# Fitting a nanobody to Meloidogyne major sperm protein

The surface this nanobody covers on Meloidogyne major sperm protein combines strands, loops and a short helical stretch, with hydrophobic side chains lying among polar and acidic ones.

Target sequence: MAATPVTVNPPSIEVPAAAGNCSLELTNSAAEVACFFKPSKSSPLLNPLLQVRYCFKVKSTDNAHYRVKPVFGFVEAGGAGQLEVTRLAGPPSNDDRLEILFLPVDADTPDPKAPFSAGTSPAFVLDVPLIAQ

Starting nanobody: AVQLQASGGGFVQPGGSLRLSCAASGFISSMFTMGWFRQAPGKEREFVSYIIIIYGSAYYEDSVKGRFTISRDNSKNTVYLQMNSLRAEDTATYYCAATQSFVPRSADYDYWGQGTQVTVSS

Modelled complex:
């Protein structure tokens, strides 16, 4: 598996099929940034500790039984974000997932929705299995 | 200093295809995004497309969406613009440019290549 600069905890969501809640933490760690160019002393550097800010969008494969808040947000450089996942009553299921789409953004980007609405293809996607028993 | 070399322009009939290349040399360590712009005679330079180098995330101006594809080969420090279904209004000098912004506006590009001419004529 390729490492991504944002990680998720827990790596899968387990809730009762009847109803339940789970918090999901997105952690934005130092990202290794591959670029065309080598660092120099006279440039602002792509430091291995350089923390890139991301915006995210959350999609679910089962919108009938899962709600997520927030659907759009930021994970600040070196920071963490929280998602609340709510399971609505339904039959047990273990073949669903959240898909969390990410794009890098500038520090002054004001709206986490806008890059996704513009149609920019995502930089990476995290899949989080959803298990309801 | 970053140097950008655009190439691959030419003369083509409407409906035809061309592939432009932009090779980067020299260095600046925080170059995040490369884009294509075009300028027809007597008109202002207009944005065409950009790509976020590390991820390959791409964005297109509406008039080229579905016809043009931007891509990169990081092993060659090169960005490409595949232009399909070319029309007379695509005739322009095409420029590649680079920036340290992930979500660039047109004024944010600091490094520019020489242009390559694309002429679409029946």
């Amino acid at each position: 598996m390729a490492a991504t600069p944002v990680t998720v905890n827990p790596p899968s969501i387990e809730v009762p099929a009847a109803a339940g809640n789970c918090s999901l933490e997105l952690t934005n760690s130092a990202a290794e940034v591959a670029c065309f160019f080598k660092p120099s002393k006279s440039s602002p550097l792509l430091n291995p500790l350089l923390q890139v800010r991301y915006c995210f969008k959350v999609k679910s494969t089962d919108n009938a039984h899962y709600r997520v808040k927030p659907v759009f947000g930021f994970v600040e450089a070196g920071g963490a974000g929280q998602l609340e996942v709510t399971r609505l009553a339904g039959p047990p299921s273990n073949d669903d997932r959240l898909e969390i789409l990410f794009l890098p953004v500038d520090a002054d980007t004001p709206d986490p929705k806008a890059p996704f609405s513009a149609g920019t293809s995502p930089a990476f996607v995290l899949d989080v299995p959803l298990i309801a028993q | 200093a970053v140097q950008l070399q655009a190439s691959g322009g030419g003369f083509v009939q409407p409906g035809g295809s061309l592939r432009l290349s932009c090779a980067a040399s020299g260095f600046i360590s925080s170059m995040f995004t490369m884009g294509w712009f075009r300028q027809a005679p007597g008109k202002e330079r207009e944005f065409v497309s950009y790509i976020i180098i590390i991820y390959g995330s791409a964005y297109y101006e509406d008039s080229v969406k579905g016809r043009f594809t931007i891509s990169r080969d990081n092993s060659k420090n090169t960005v490409y613009l595949q232009m399909n279904s070319l029309r007379a209004e695509d005739t322009a000098t095409y420029y590649c440019a680079a920036t340290q912004s992930f979500v660039p506006r047109s004024a944010d590009y600091d490094y520019w290549g020489q242009g390559t001419q694309v002429t679409v004529s029946s």

Numbering runs sequentially along each chain and follows no antibody scheme. Every structure and binding outcome here comes from prediction, with nothing measured. Each trial alters the current lead, the best design so far, and is ranked against it.

## The CDR3 and CDR2 contacts

Trial 1. Binder F102, in CDR3, rests against target V52, P104 and V105, and its backbone hydrogen-bonds to D106. Binder M31, in CDR1, has no steady partner. What does M31I+F102E do?

Result: Predicted binding is much weaker, and no reliable pose emerges. A charge on that hydrophobic patch is the likely problem, though the two substitutions cannot be separated.

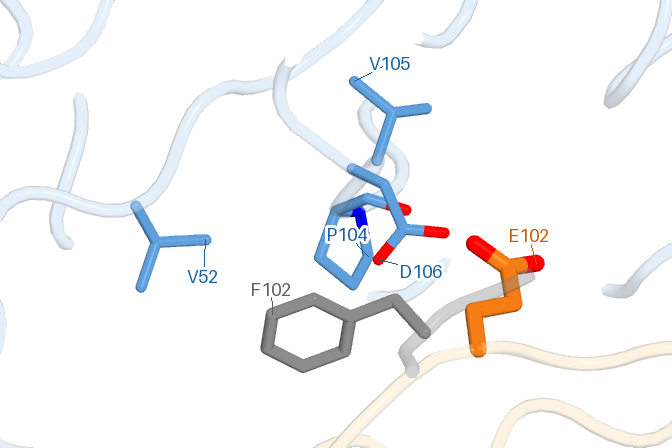
F102E laid onto the earlier pose, with the old side chain gray, the new one orange, and target V52, P104, V105 and D106 blue. The close-ups each come from a single predicted structure, whose polar contacts are dashed; the description keeps to bonds found in a majority of the models.

Trial 2. In CDR2, S57 hydrogen-bonds to the backbone of target S121, and Y59 lies against target A118. How does S57G+Y59H fare?

Result: It ranks far worse and cannot be placed with confidence. Glycine lacks serine's hydroxyl and may loosen the loop, while histidine may fit differently.

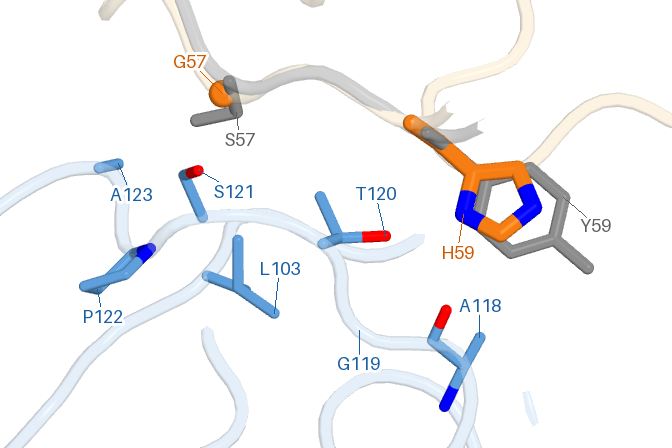
S57G+Y59H beside target A118, T120, S121 and A123.

Trial 3. Like its neighbor F102, binder V103 touches target V105 and bonds through its backbone to target D106. What follows from F102H+V103N?

Result: The pair is predicted to be strongly deleterious, leaving the pose uncertain. Polar side chains probably cover this nonpolar surface poorly.

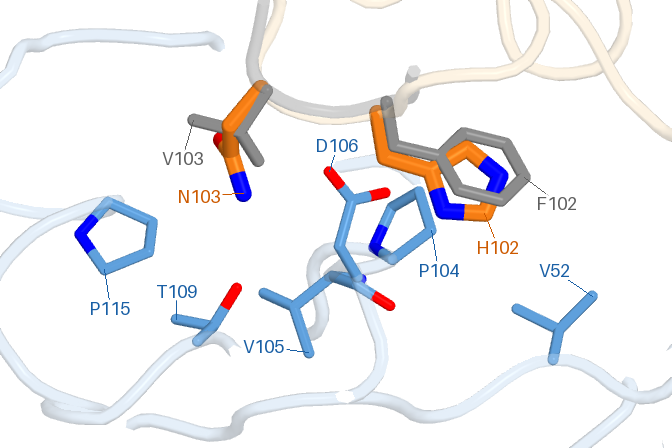
F102H+V103N with target V52, P104, V105 and D106.

## CDR1 and its neighboring loops

Trial 4. G26 in CDR1 grazes target F37, and S101 in CDR3 hydrogen-bonds to target D106. Where does G26Y+S101T rank?

Result: It ranks worse, without a dependable pose. Either the loss of glycine's flexibility or threonine's extra methyl could disturb a loop.

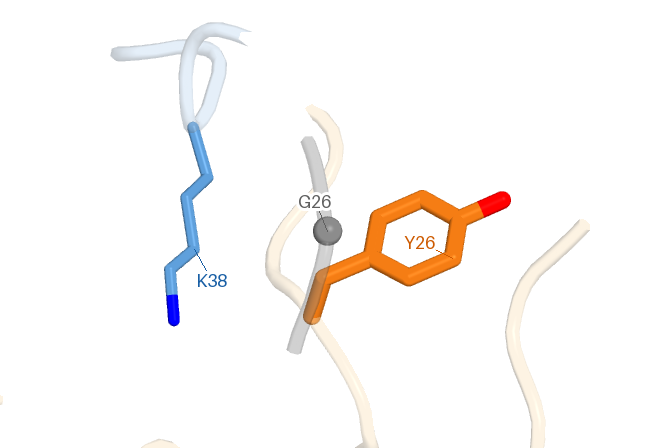
G26Y near target K38.

Trial 5. I28 in CDR1 contacts target F37, and I53 in CDR2 contacts target F36. What is the effect of I28P+I53M?

Result: It is predicted to be neutral, so the starting design remains the current lead. Neither new residue holds a steady contact, and binder M34 also leaves target F36. These contacts appear to contribute little.

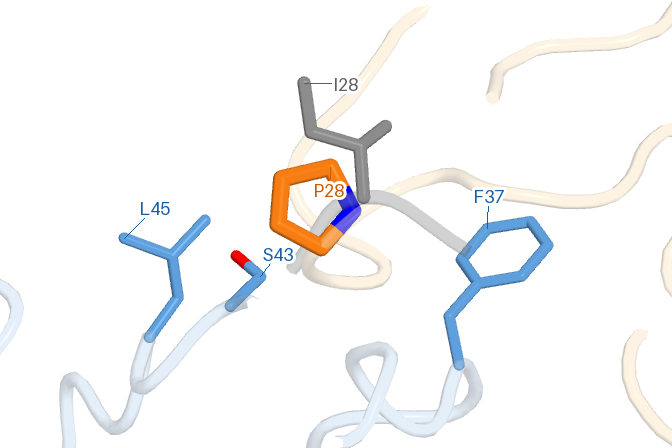
I28P with target F37, S43 and L45.

## CDR2 along the target's C-terminal segment

Trial 6. Binder Y50 only brushes target T120, while binder A58 forms main-chain hydrogen bonds with target S121. How does Y50F+A58E compare?

Result: It comes out ahead in the prediction and becomes the current lead. F50 settles against target T120, and E58 keeps the main-chain bonds. Losing the hydroxyl may let the ring approach threonine's methyl group, although glutamate could also contribute.

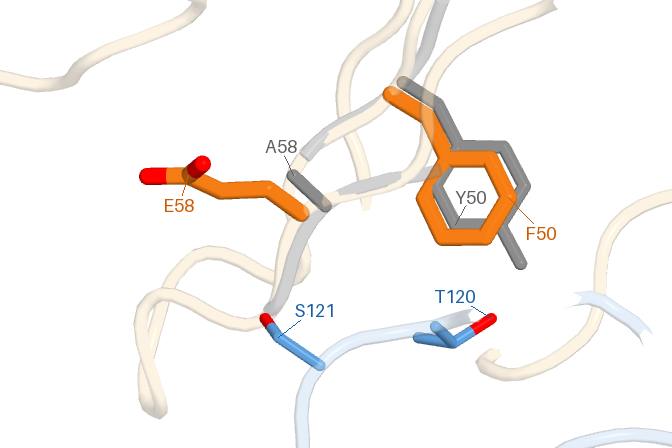
Y50F+A58E beside target T120 and S121.

Trial 7. Binder F50 now meets target T120. Binder Y55 hydrogen-bonds to target Y54 and nestles among that residue, P104 and A123. What happens with F50P+Y55F?

Result: The variant ranks far worse, and its placement is unreliable. Phenylalanine cannot make the hydroxyl's hydrogen bond, and proline may distort the strand leading into CDR2.

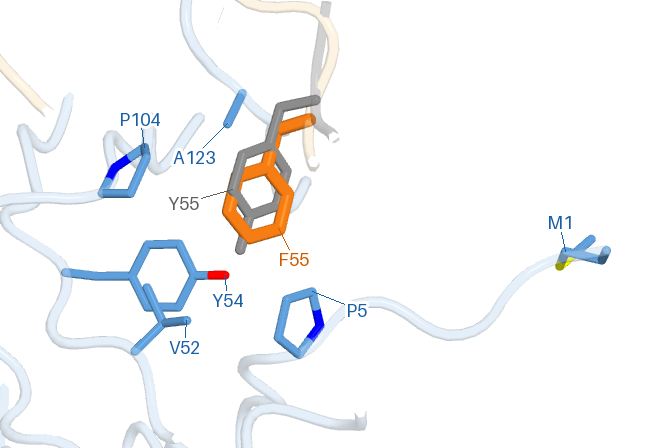
Y55F among target V52, Y54, P104 and A123.

Trial 8. Binder Y55 and F102 both lean on target P104. What does Y55W+F102S do?

Result: It is expected to hurt greatly, and no convincing complex forms in the model. Tryptophan may be too bulky for tyrosine's niche, while serine would leave the hydrophobic patch largely uncovered.

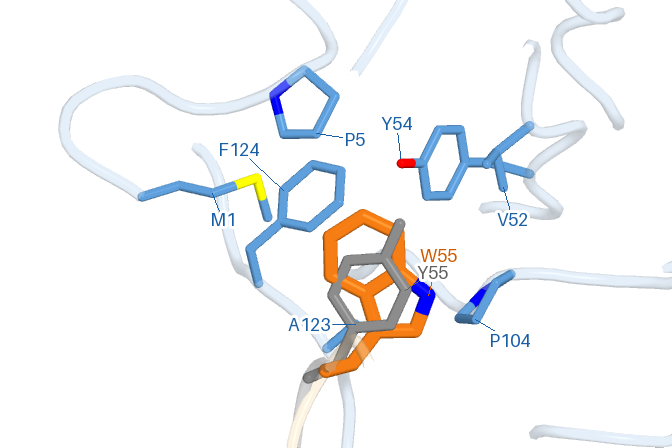
Y55W laid onto the earlier pose, with target Y54, P104, A123 and F124.

Trial 9. Binder E58 pairs its backbone with target S121, and binder S101 bonds to target D106. How does E58T+S101E fare?

Result: It falls far behind in the prediction, with no settled pose. Glutamate at 101 would plausibly be repelled by target D106 and D108, but threonine's share is unknown.

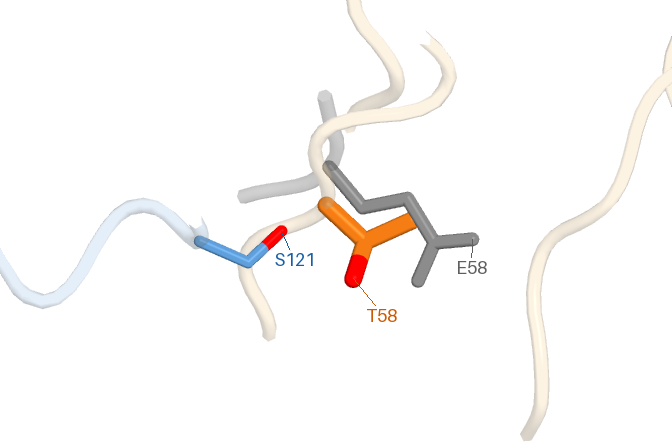
E58T beside target S121.

## The CDR2 turn and the patch around target P104

Trial 10. Binder G56 lightly touches target S121, and binder F102 covers target V52, P104 and V105. Where does G56N+F102M rank?

Result: It ranks far worse and lacks a trustworthy pose. Methionine is hydrophobic but may be a poor stand-in for a flat ring, or the CDR2 turn may need glycine.

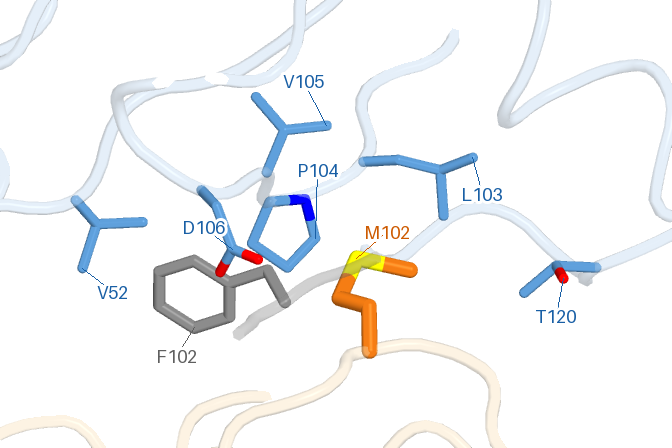
F102M with target V52, P104, V105 and D106.

Trial 11. In the current lead, F27 of CDR1 skims target F37 and L45, while binder Y55 bonds to target Y54. What follows from F27W+Y55V?

Result: Predicted binding is far weaker, and the pose is unresolved. Valine offers neither tyrosine's reach nor its hydroxyl, which seems a likelier cause than the peripheral tryptophan.

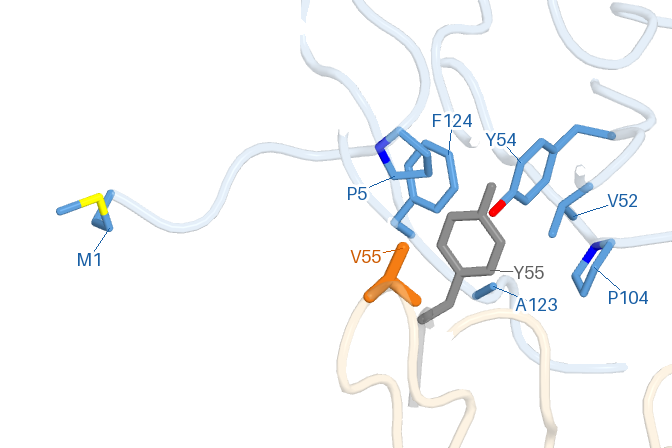
Y55V among target Y54, P104, A123 and F124.

Trial 12. Binder F102 and V103 share target V105 and hold D106 through their backbones. What is the effect of F102R+V103S?

Result: The pair is predicted to be severely deleterious, with no clear docking position. As in trial 3, the probable cost is lost hydrophobic cover.

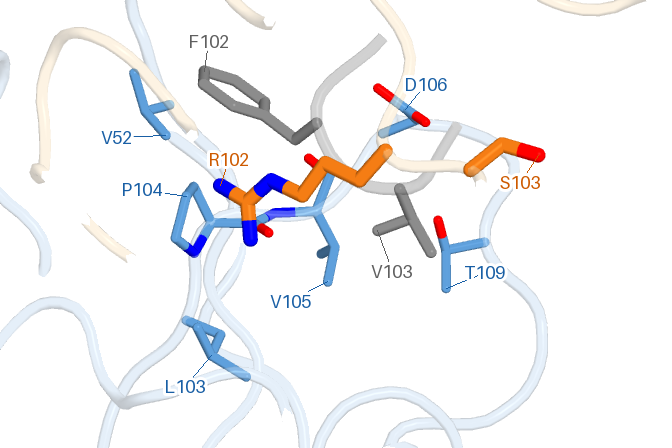
F102R+V103S laid onto the earlier pose, with target V52, P104, V105 and D106.

Trial 13. Binder F50 sits against target T120, and binder G56 just reaches target S121. How does F50Y+G56I compare?

Result: It comes out far behind in the prediction and cannot be reliably positioned. The starting design docks with tyrosine at 50, so suspicion falls on isoleucine, which may strain the turn.

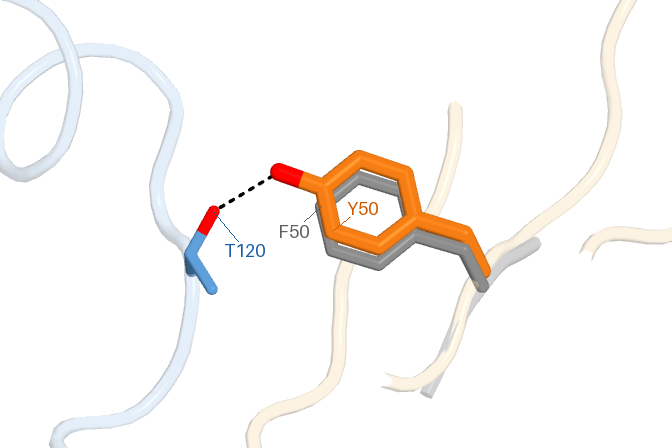
F50Y beside target T120.

## The rim and center of the interface

Trial 14. In the current lead, binder M31 contacts target F37, and binder Y59 contacts target A118. What does M31D+Y59Q do?

Result: Predicted binding is much stronger, and this becomes the current lead. Q59 keeps the A118 contact and adds a hydrogen bond to target T120. D31 has no steady partner, and binder F32 loses its contact with target L50. Glutamine's flexible amide may reach a bond that tyrosine and histidine cannot, though D31 may share the credit.

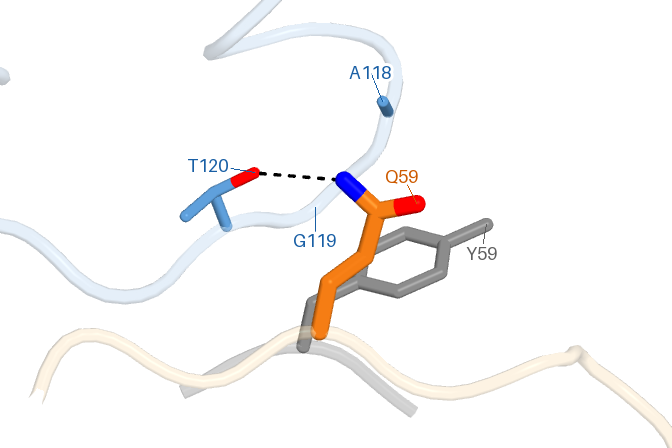
Y59Q with target A118, G119 and T120.

Trial 15. Binder I54 and Y55 now both touch target F37, and Y55 retains target Y54, P104 and A123. How does I54Y+Y55L fare?

Result: It ranks far worse, with no credible pose. Leucine gives up the ring and hydroxyl at 55, and a tyrosine one position earlier apparently cannot replace them.

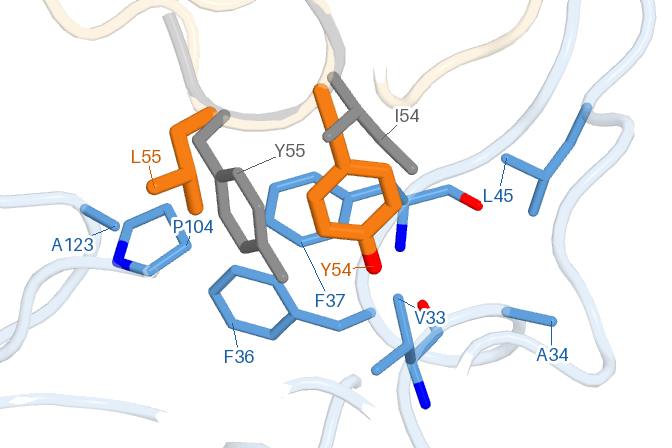
I54Y+Y55L laid onto the earlier pose, with target F36, F37, P104 and A123.

Trial 16. Binder F32 has no stable contact, and binder S101 hydrogen-bonds to target D106. What happens with F32Y+S101K?

Result: The pair is predicted to be beneficial and is carried into the current lead. K101 lies along target D106 and forms a salt bridge with D108, while Y32 remains unengaged. Charge complementarity is the likely reason, consistent with glutamate's poor showing in trial 9, but lysine is not tested alone.

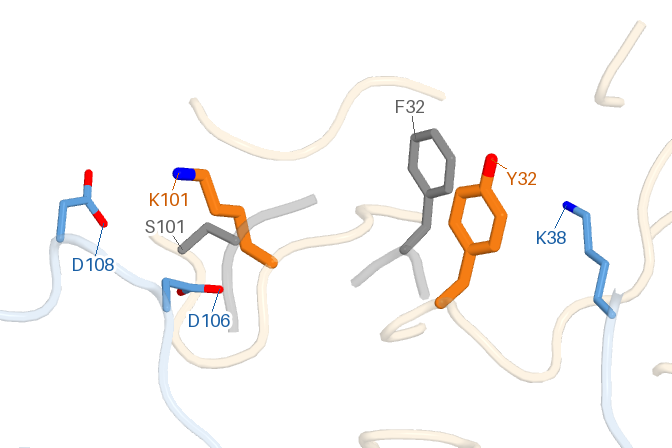
F32Y+S101K with target K38, D106 and D108.

Trial 17. Binder Y55 still bonds to target Y54, and the backbone of binder E58 to target S121. Where does Y55R+E58L rank?

Result: It ranks far worse, and the pose shifts. R55 trades target Y54 and P104 for a salt bridge with E32, a bond to the A3 backbone and contacts with P5 and F124, keeping A123. L58 retains the backbone bonds and rests on target S121. Binder A24 and N77 reach target F37 and binder Q59 bonds to the target A118 backbone, but binder F102 loses target V52. The added contacts apparently cannot repay the disruption at the center.

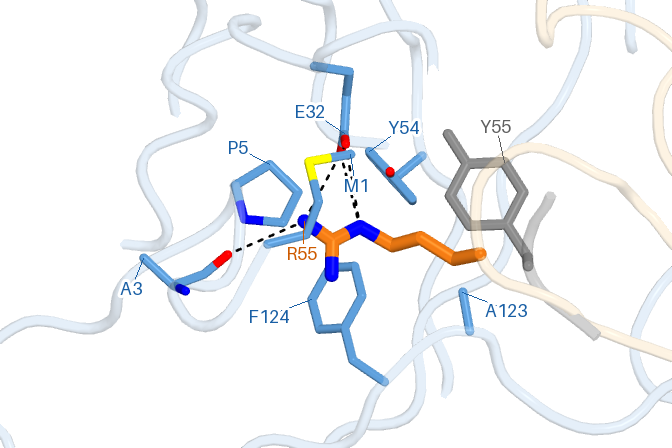
Y55R with target A3, P5, E32, Y54 and F124.

Trial 18. Binder I52 presses against target P104, while binder I54 has no steady contact in the current lead. What is the effect of I52V+I54V?

Result: It is expected to hurt. The pose moves, with binder V52 scarcely reaching target P104 and binder V54 meeting target F37. Isoleucine's extra carbon at 52 probably matters more than that peripheral gain.

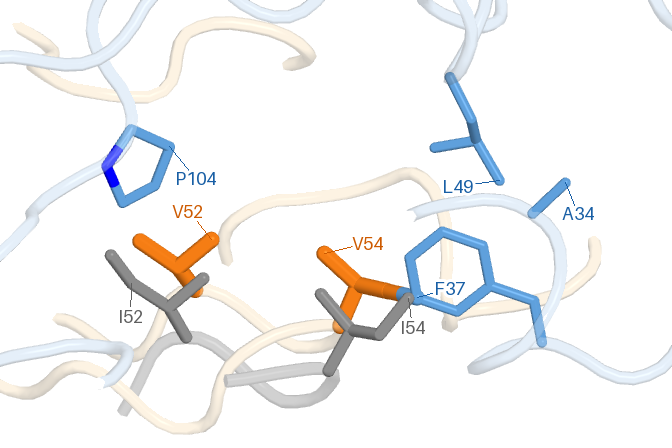
I52V+I54V with target A34, F37, L49 and P104.

## The whole interface

The best design comes from trial 16 and carries M31D+F32Y+Y50F+A58E+Y59Q+S101K. It ranks far better than the start, and its interface is predicted with confidence.

Final nanobody: AVQLQASGGGFVQPGGSLRLSCAASGFISSDYTMGWFRQAPGKEREFVSFIIIIYGSEQYEDSVKGRFTISRDNSKNTVYLQMNSLRAEDTATYYCAATQKFVPRSADYDYWGQGTQVTVSS

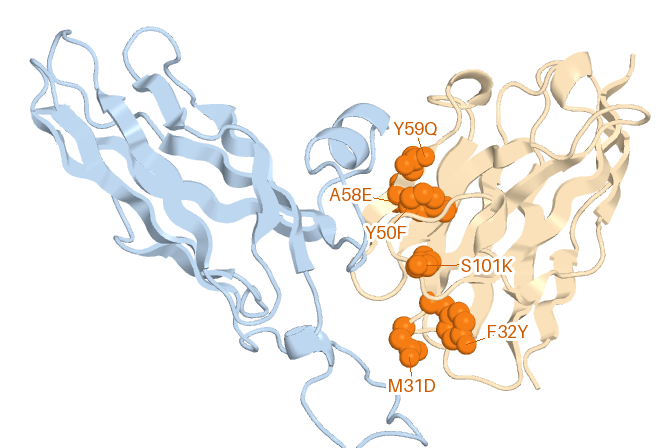
The final complex, with the target pale blue, the binder pale orange and side chains that differ from the start as orange spheres.

The predictions favor a hydrophobic center around target P104 and V105, supplied by binder I52, Y55, F102 and V103. Position 55 appears to need tyrosine's ring and hydroxyl, and 102 a nonpolar aromatic ring. Every variant replacing either ranks far worse, although each also carries a second substitution.

Along target A118 to A123, the favored binder has phenylalanine at 50, a hydrogen-bonding serine at 57, backbone pairing at 58 and glutamine at 59. Near target D106 and D108, lysine at binder 101 supplies the complementary charge.

The predictions argue against polar residues at binder 102 and 103, an acid at 101, a shorter side chain at 52 and replacing glycine at 56. Contacts with target F36 and F37 appear dispensable and are not worth gaining at the expense of the center.